Substitutions in a minibinder against CutA

The target was the bacterial divalent-cation tolerance protein CutA: MGANCSEVVVFVTAATAEEAERLGLIIVESRLAACANVLNGIRSIFRWENKVNVENECLMLIKTTLERYPELEAVIRRHHSYSIPEIIALPVIAGSAPYLKWVRDETRK

The starting binder was a 79-residue miniprotein: MLKLRLIEVQRFNGIEVRAYESEDGRYEVFASTGDGRVRLNLFDVKKIPKYLDMAEADVSSPEEVERKALELLEEYVAR

Predicted complex (target, then binder):
């Protein structure tokens, strides 16, 4: 995994926009994330208990750092309505320097 | 007297996260420890989780992490 990256984008799927915004608020306020974008109206197609399901969900795009990620994941898992929520992190391999600095600054004390 | 219960420990990339819950279930403290320093976040989880406060400290053991987590909670509720 990208041990050389300091910034990550975390994808989190939530059942509703209300839940996504609630989770986004606590992680931004606690400086676990610099930003959480909430994309409403996604369609999720997945197999669960041997059935293919189609659901309406929301997607969160969370900007944070590798250092903050493990606590971010723990807080989301603890307070997510799903028992097995989708939480995955992708490294930011490049980005505008002022923006990435802002991400680091806002997740720092 | 306030007490904390450890509910979860996770480790990733040299960071250990310990999640604590107050005995009455109202408060949670998440402790992230790396390179001998801990960052603590306090949440009210009575209803909708809300961020309350934070602290940082040097620590050398999980027992010290727990003590610092309890201190944060105690100082907050004493206000």
């Amino acid at each position: 995994m990208g041990a050389n990256c300091s910034e990550v984008v975390v994808f989190v799927t939530a059942a509703t926009a209300e839940e996504a915004e609630r989770l986004g608020l606590i992680i931004v306020e606690s400086r676990l994330a610099a930003c959480a974008n909430v994309l409403n109206g996604i369609r999720s197609i997945f197999r669960w208990e041997n059935k293919v399901n189609v659901e309406n969900e929301c997607l969160m795009l969370i900007k944070t750092t590798l250092e903050r990620y493990p606590e971010l994941e723990a807080v989301i898992r603890r307070h997510h309505s799903y028992s097995i929520p989708e939480i995955i992190a992708l490294p930011v391999i490049a980005g505008s320097a002022p923006y990435l600095k802002w991400v680091r600054d806002e997740t720092r004390k | 007297m306030l007490k904390l219960r450890l509910i979860e420990v996770q480790r990733f990339n040299g960071i250990e996260v310990r999640a604590y819950e107050s005995e009455d279930g109202r408060y949670e403290v998440f402790a992230s420890t790396g390179d001998g320093r801990v960052r603590l976040n306090l949440f009210d989880v009575k209803k909708i989780p809300k961020y309350l406060d934070m602290a940082e400290a040097d620590v050398s053991s999980p027992e010290e992490v727990e003590r610092k987590a309890l201190e944060l909670l105690e100082e907050y509720v004493a206000r």

The site was largely helical. The binder's five strands and their loops lay across target residues L66 to H79, with a neighbouring patch from R22 to S30 and the tail at K109. All structures and binding changes here were computed, and none was observed experimentally. Substitutions always refer to the binder, and each variant was compared with the current lead, initially the starting design.

1. In the computational screen, E8Y, I15Y, E28D and F30H together were predicted to weaken binding greatly. No reliable pose emerged. Binder E8 and E28 had formed salt bridges with target R77 and R78, while I15 had rested on target P70 and F30 on target E71, A74, V75 and R78. Shortening an acid and putting a polar ring on that patch were both plausible liabilities.

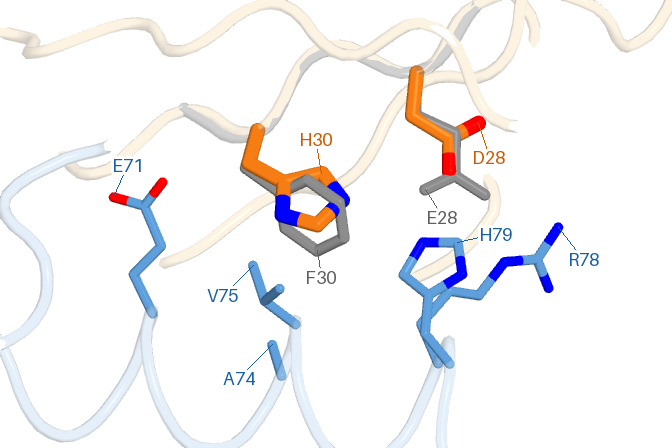
F30H and E28D are overlaid on the earlier pose near target E71, A74, V75, R78 and H79, with old side chains gray, new ones orange and target residues blue. Throughout, dashed lines are the polar contacts of just the one model drawn; the description keeps to bonds found in a majority of the models.

2. Introducing E8Y, N41H and Y51N sharply decreased predicted affinity. The complex could not be placed with confidence. Binder N41 had hydrogen-bonded to target E71, and Y51 had covered target E29 and S30, a surface probably too broad for asparagine.

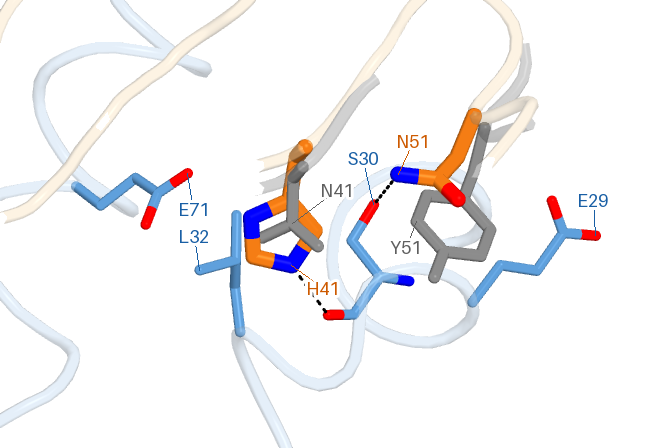
N41H and Y51N are shown with target E29, S30, L32 and E71.

3. Given V17F and Y51N, the model expected much diminished binding. Again the pose was uncertain. Binder V17, on strand 2, had fitted against target P70 and E71, where phenylalanine may have been too bulky, although losing the ring at 51 could also have been responsible.

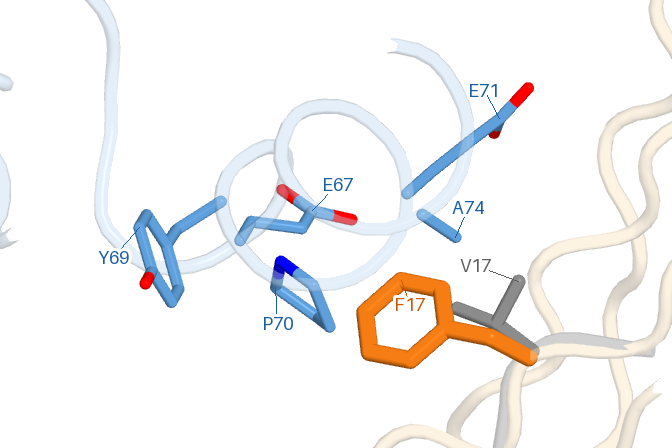
V17F is overlaid on the earlier pose beside target P70, E71 and A74.

4. The prediction for E8F, E28K and Y51W was a major setback. No dependable pose was found. Binder E28 had paired with target R78 and hydrogen-bonded to target H79, so lysine probably exchanged attraction for repulsion, while E8F removed the acid facing target R77.

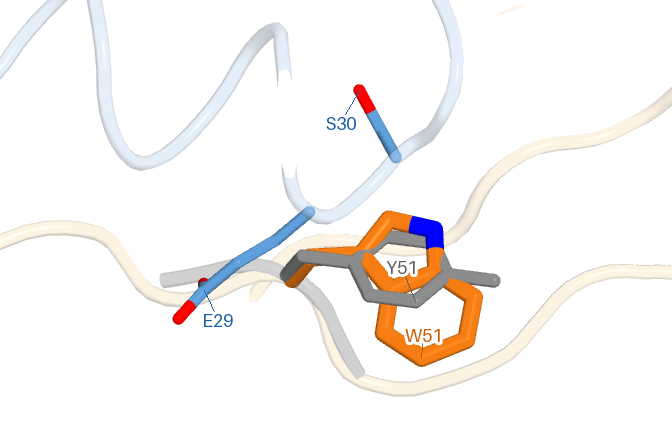
Y51W is overlaid on the earlier pose beside target E29 and S30.

5. Against the current lead, E28T with Y51F lowered predicted affinity steeply. The binder had no settled placement. Phenylalanine retained the ring that had met target E29 and S30, whereas threonine could not form a salt bridge with target R78, making E28T the likelier cause.

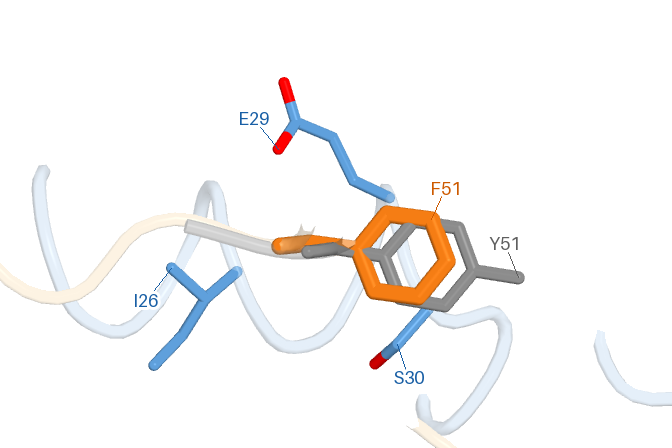
Y51F is shown with target I26, E29 and S30.

6. The F12Y, F30L variant was modelled as a far weaker binder. Its pose was unreliable. Binder F12 had lain against target L66, Y69 and P70, where an added hydroxyl might fit poorly, and leucine at 30 lacked the flat face that had spanned target E71 to R78.

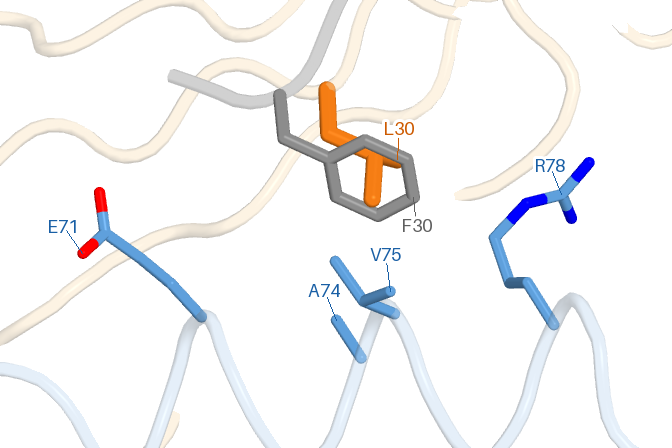
F30L is shown with target E71, A74, V75 and R78.

7. F43R, I48S and Y51N were predicted to weaken binding severely. No convincing complex formed. Binder F43 had contacted target S30 and V75, and I48, in a loop, target R22. All three replacements were more polar, suggesting a loss of nonpolar packing.

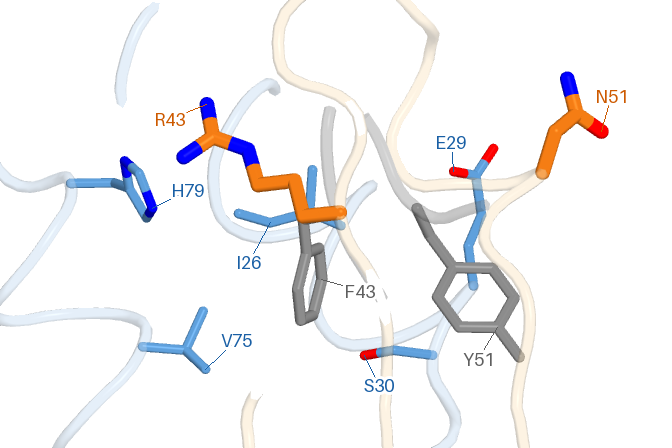
F43R and Y51N are overlaid on the earlier pose near target I26, E29, S30, V75 and H79.

8. Introducing E8K, S32Q, R39Y and Y51F greatly reduced predicted affinity. The pose remained unresolved. Lysine put a positive charge opposite target R77. The binder's hydrogen bonds from S32 to target E71 and from R39 to the target S30 backbone were also at risk.

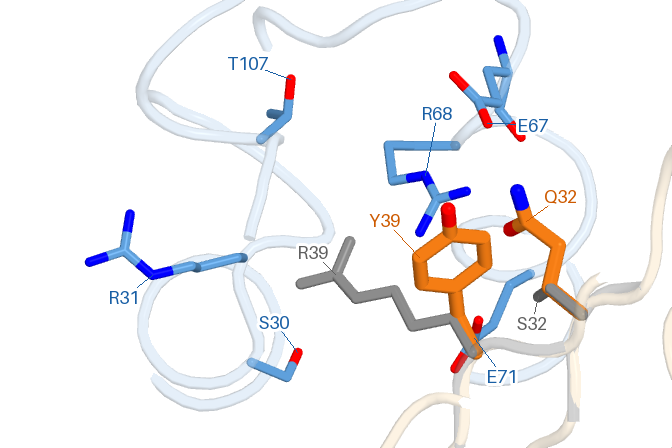
R39Y and S32Q are overlaid on the earlier pose near target S30, R68 and E71.

9. Given E8Y and I48E, the model expected improved binding, and this variant became the current lead. Binder Y8 gave up the salt bridge with target R77 and leaned on target A74. E48 lay against target R22, as isoleucine had. An acid beside arginine may have helped electrostatically, but no salt bridge appeared, and neither substitution was tested alone.

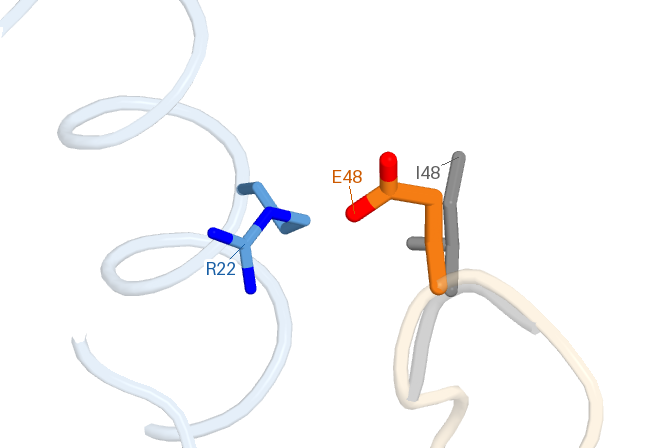
I48E is shown beside target R22.

10. Y8F, D35N and R39F amounted to a large predicted setback. Binder F8 still met target A74, and position 35 stayed without a stable contact. F39 touched target K109 but lost arginine's hydrogen bond to the target S30 backbone and its packing on target R68. That loss probably outweighed a new hydrogen bond from binder Q10 to target R77.

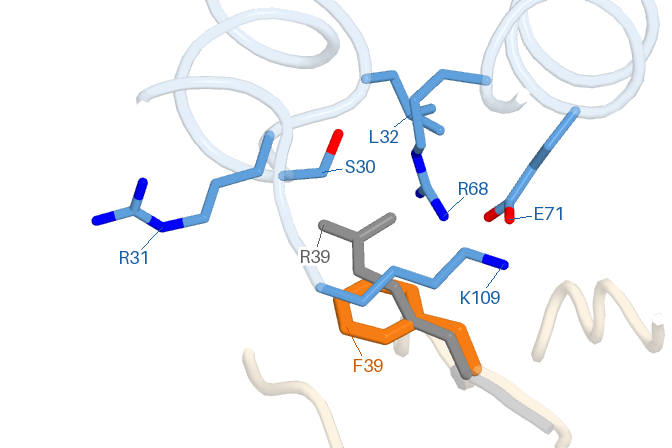
R39F is shown with target S30, R68 and K109.

11. Relative to the current lead, E21D, S32E and E56Y lowered predicted affinity drastically. No trustworthy pose resulted. Aspartate may have been too short to maintain binder E21's salt bridge with target R78, and S32E replaced a hydrogen-bond donor to target E71 with a like charge. Binder E56 had touched target K109.

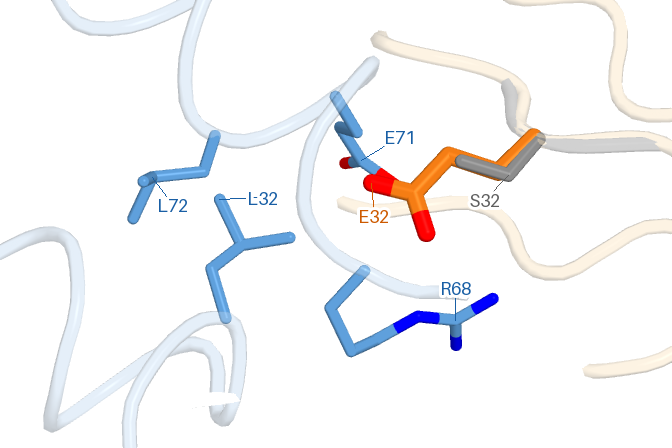
S32E is overlaid on the earlier pose near target L32, R68, E71 and L72.

12. The F12I, I15D, N41L variant was a much weaker binder in the model. Binder I12 shifted from target L66 toward E73 and A74, D15 set a charge against target P70, and L41 contacted target L32. Binder positions 32 and 41 both lost their hydrogen bonds to target E71, plausibly leaving that acid poorly satisfied.

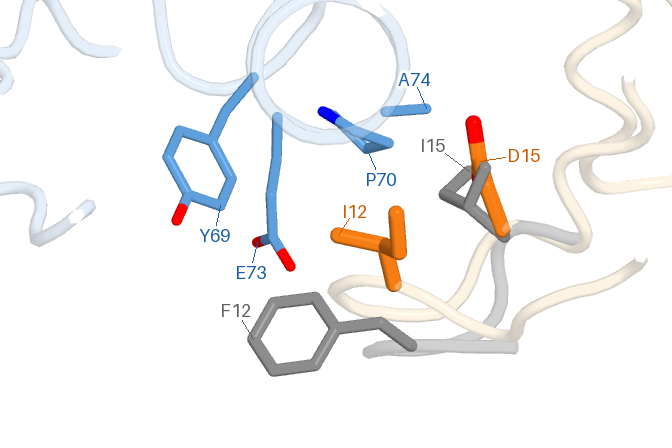
F12I and I15D are shown near target Y69, P70, E73 and A74, with the old binder laid onto the new pose.

13. Y8E, Y51F and E56D were predicted to strengthen binding, and joined I48E in the current lead. Binder E8 regained its salt bridge with target R77, F51 kept the packing on target E29 and S30, and D56 only grazed target K109. Binder R39 moved its hydrogen bond to the target T107 backbone and met target R108, while N41 took over the target S30 backbone. The gain could not be assigned to one substitution, but Y51F was evidently tolerable despite variants 5 and 8.

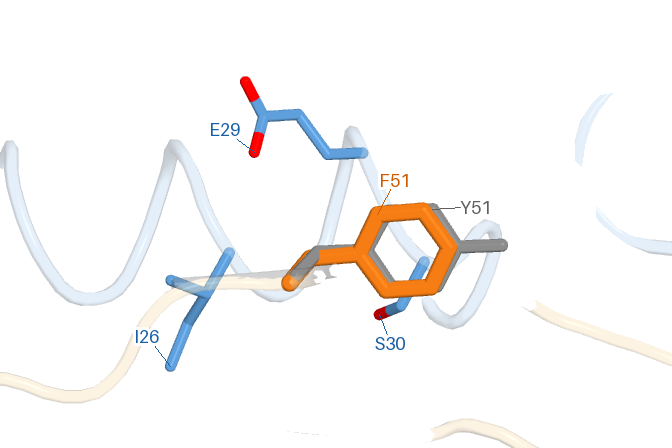
Y51F is shown against target I26, E29 and S30.

14. Introducing I7M and I15T decreased predicted affinity. Binder M7 only brushed target R78, and the smaller, polar T15 kept target P70 but lost the contact isoleucine had made with target E67 in the current lead. Binder R39 reached back to the target S30 and R31 backbone, and N41 let go of target S30. Thinner packing and this rearrangement may both have contributed.

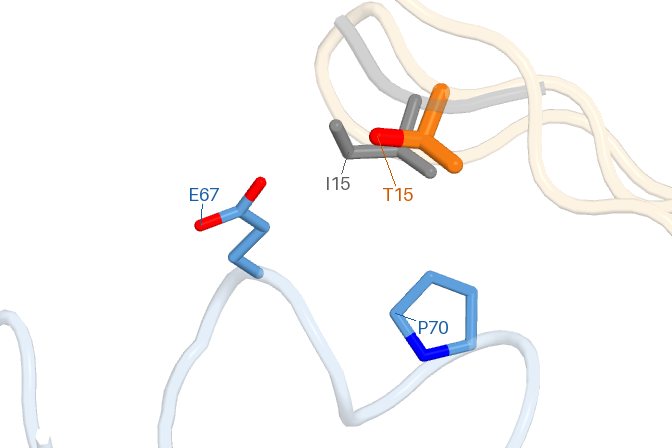
I15T is shown with target E67 and P70.

15. Given F30H, R39K, F51W and D56A, the model expected far poorer binding. Binder H30 no longer reached target R78, and S32 lost its hydrogen bond to target E71. These losses apparently outweighed K39's new salt bridge with target E67 and hydrogen bond to the target R108 backbone. Binder W51 preserved its predecessor's contacts, while A56 made no lasting ones.

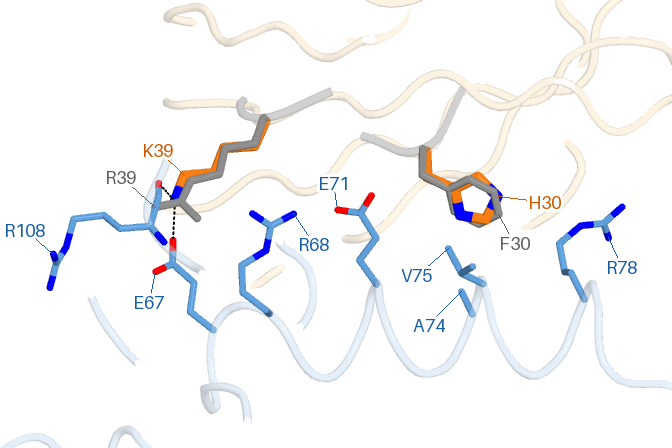
R39K and F30H are shown with target E67, R68, E71, R78 and R108.

16. The computed result for F30A with F43W was a severe setback. The model found no secure pose. Both binder phenylalanines had rested on target V75. Alanine probably left a cavity that a larger ring on the adjacent strand could not fill.

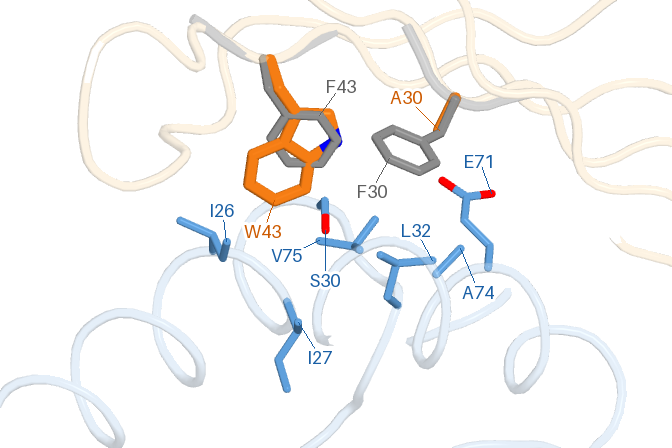
F43W and F30A are overlaid on the earlier pose near target S30, E71, A74 and V75.

17. With the current lead as baseline, R39I and F51Y greatly lowered predicted affinity. Binder I39 scarcely reached target R68 and could not supply the hydrogen bond to the target T107 backbone, and N41 lost its hold on target S30. Y51 packed as phenylalanine had, pointing to the missing arginine as the likelier cause.

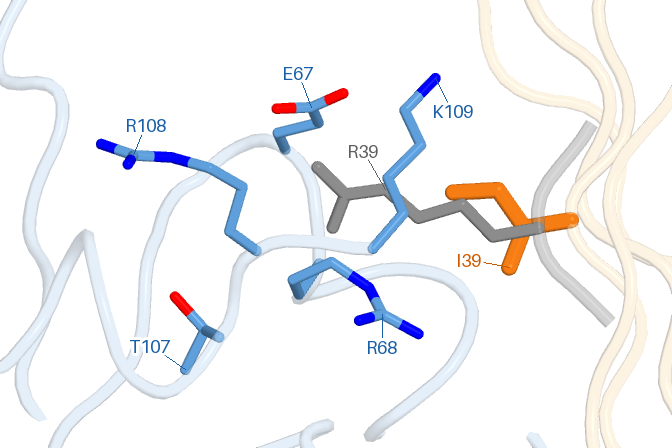
R39I is shown with target R68, T107 and R108.

18. The Q10A, N13K, I15F, S32H variant was predicted to bind far more weakly. Its placement was uncertain. Binder Q10 had been marginal, but N13 had touched target L66, I15 target E67 and P70, and S32 target E71. Larger side chains there may have crowded the target helix.

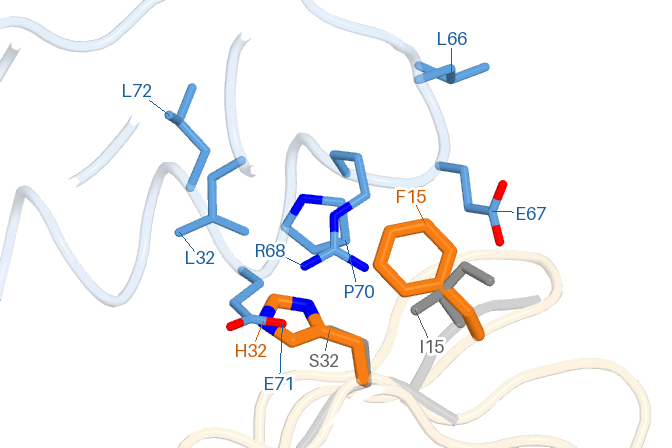
S32H and I15F are overlaid on the earlier pose near target E67, P70 and E71.

19. I7M, Q10S, A19L and M54G were predicted to strengthen binding, and were carried forward. Binder L19 packed against target R78, where alanine had made no stable contact, while M7 and S10 only skimmed the target. G54 gave up the contacts methionine had made with target S30 and R31 in the previous lead. Leucine against the arginine's aliphatic stem was a plausible source of the gain, though it was not isolated.

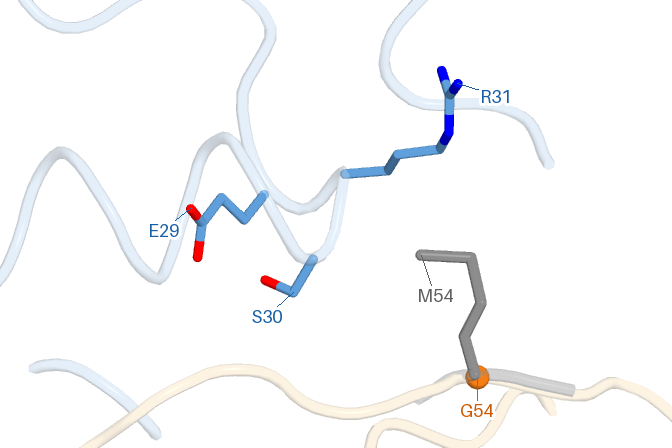
M54G is shown with target E29, S30 and R31.

Variant 19 was the best overall, with a confidently modelled interface and far better predicted binding than the start. It carried I7M, Q10S, A19L, I48E, Y51F, M54G and E56D: MLKLRLMEVSRFNGIEVRLYESEDGRYEVFASTGDGRVRLNLFDVKKEPKFLDGADADVSSPEEVERKALELLEEYVAR

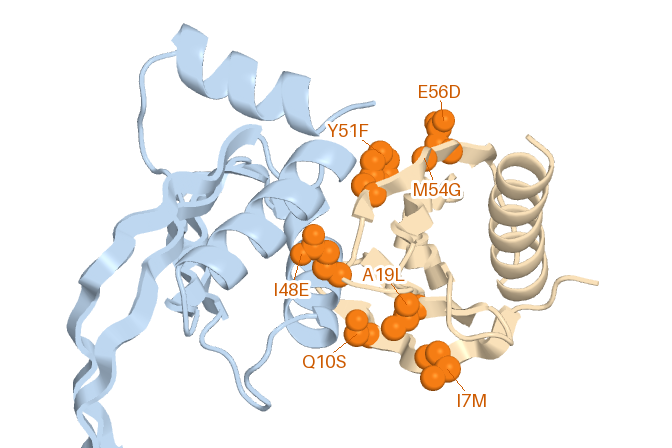
The final complex is shown with the target pale blue, the binder pale orange and side chains differing from the start as orange spheres.

The predictions favored nonpolar packing bordered by acids. On the binder, that meant phenylalanines at 30 and 43 over target V75, F12 and compact aliphatic residues at 15 and 17 around target P70, an aromatic ring at 51 on target E29 and S30, and probably leucine at 19 on target R78. Binder E21 and E28 paired with target R78, E8 with target R77 and, in the final model, D56 with target K109, while E48 lay beside target R22. Position 8 also tolerated tyrosine.

They also favored small hydrogen-bond donors at binder 32 and 41 for target E71, and arginine at 39 to reach the target backbone, despite nearby target R68. Every variant replacing binder F12, I15, E28, F30, S32, R39, N41 or F43 fared worse, although always with other substitutions present. The changes to avoid appeared to be shrinking the phenylalanines or making them polar, crowding or repelling target E71, and facing target R77 or R78 with a positive charge.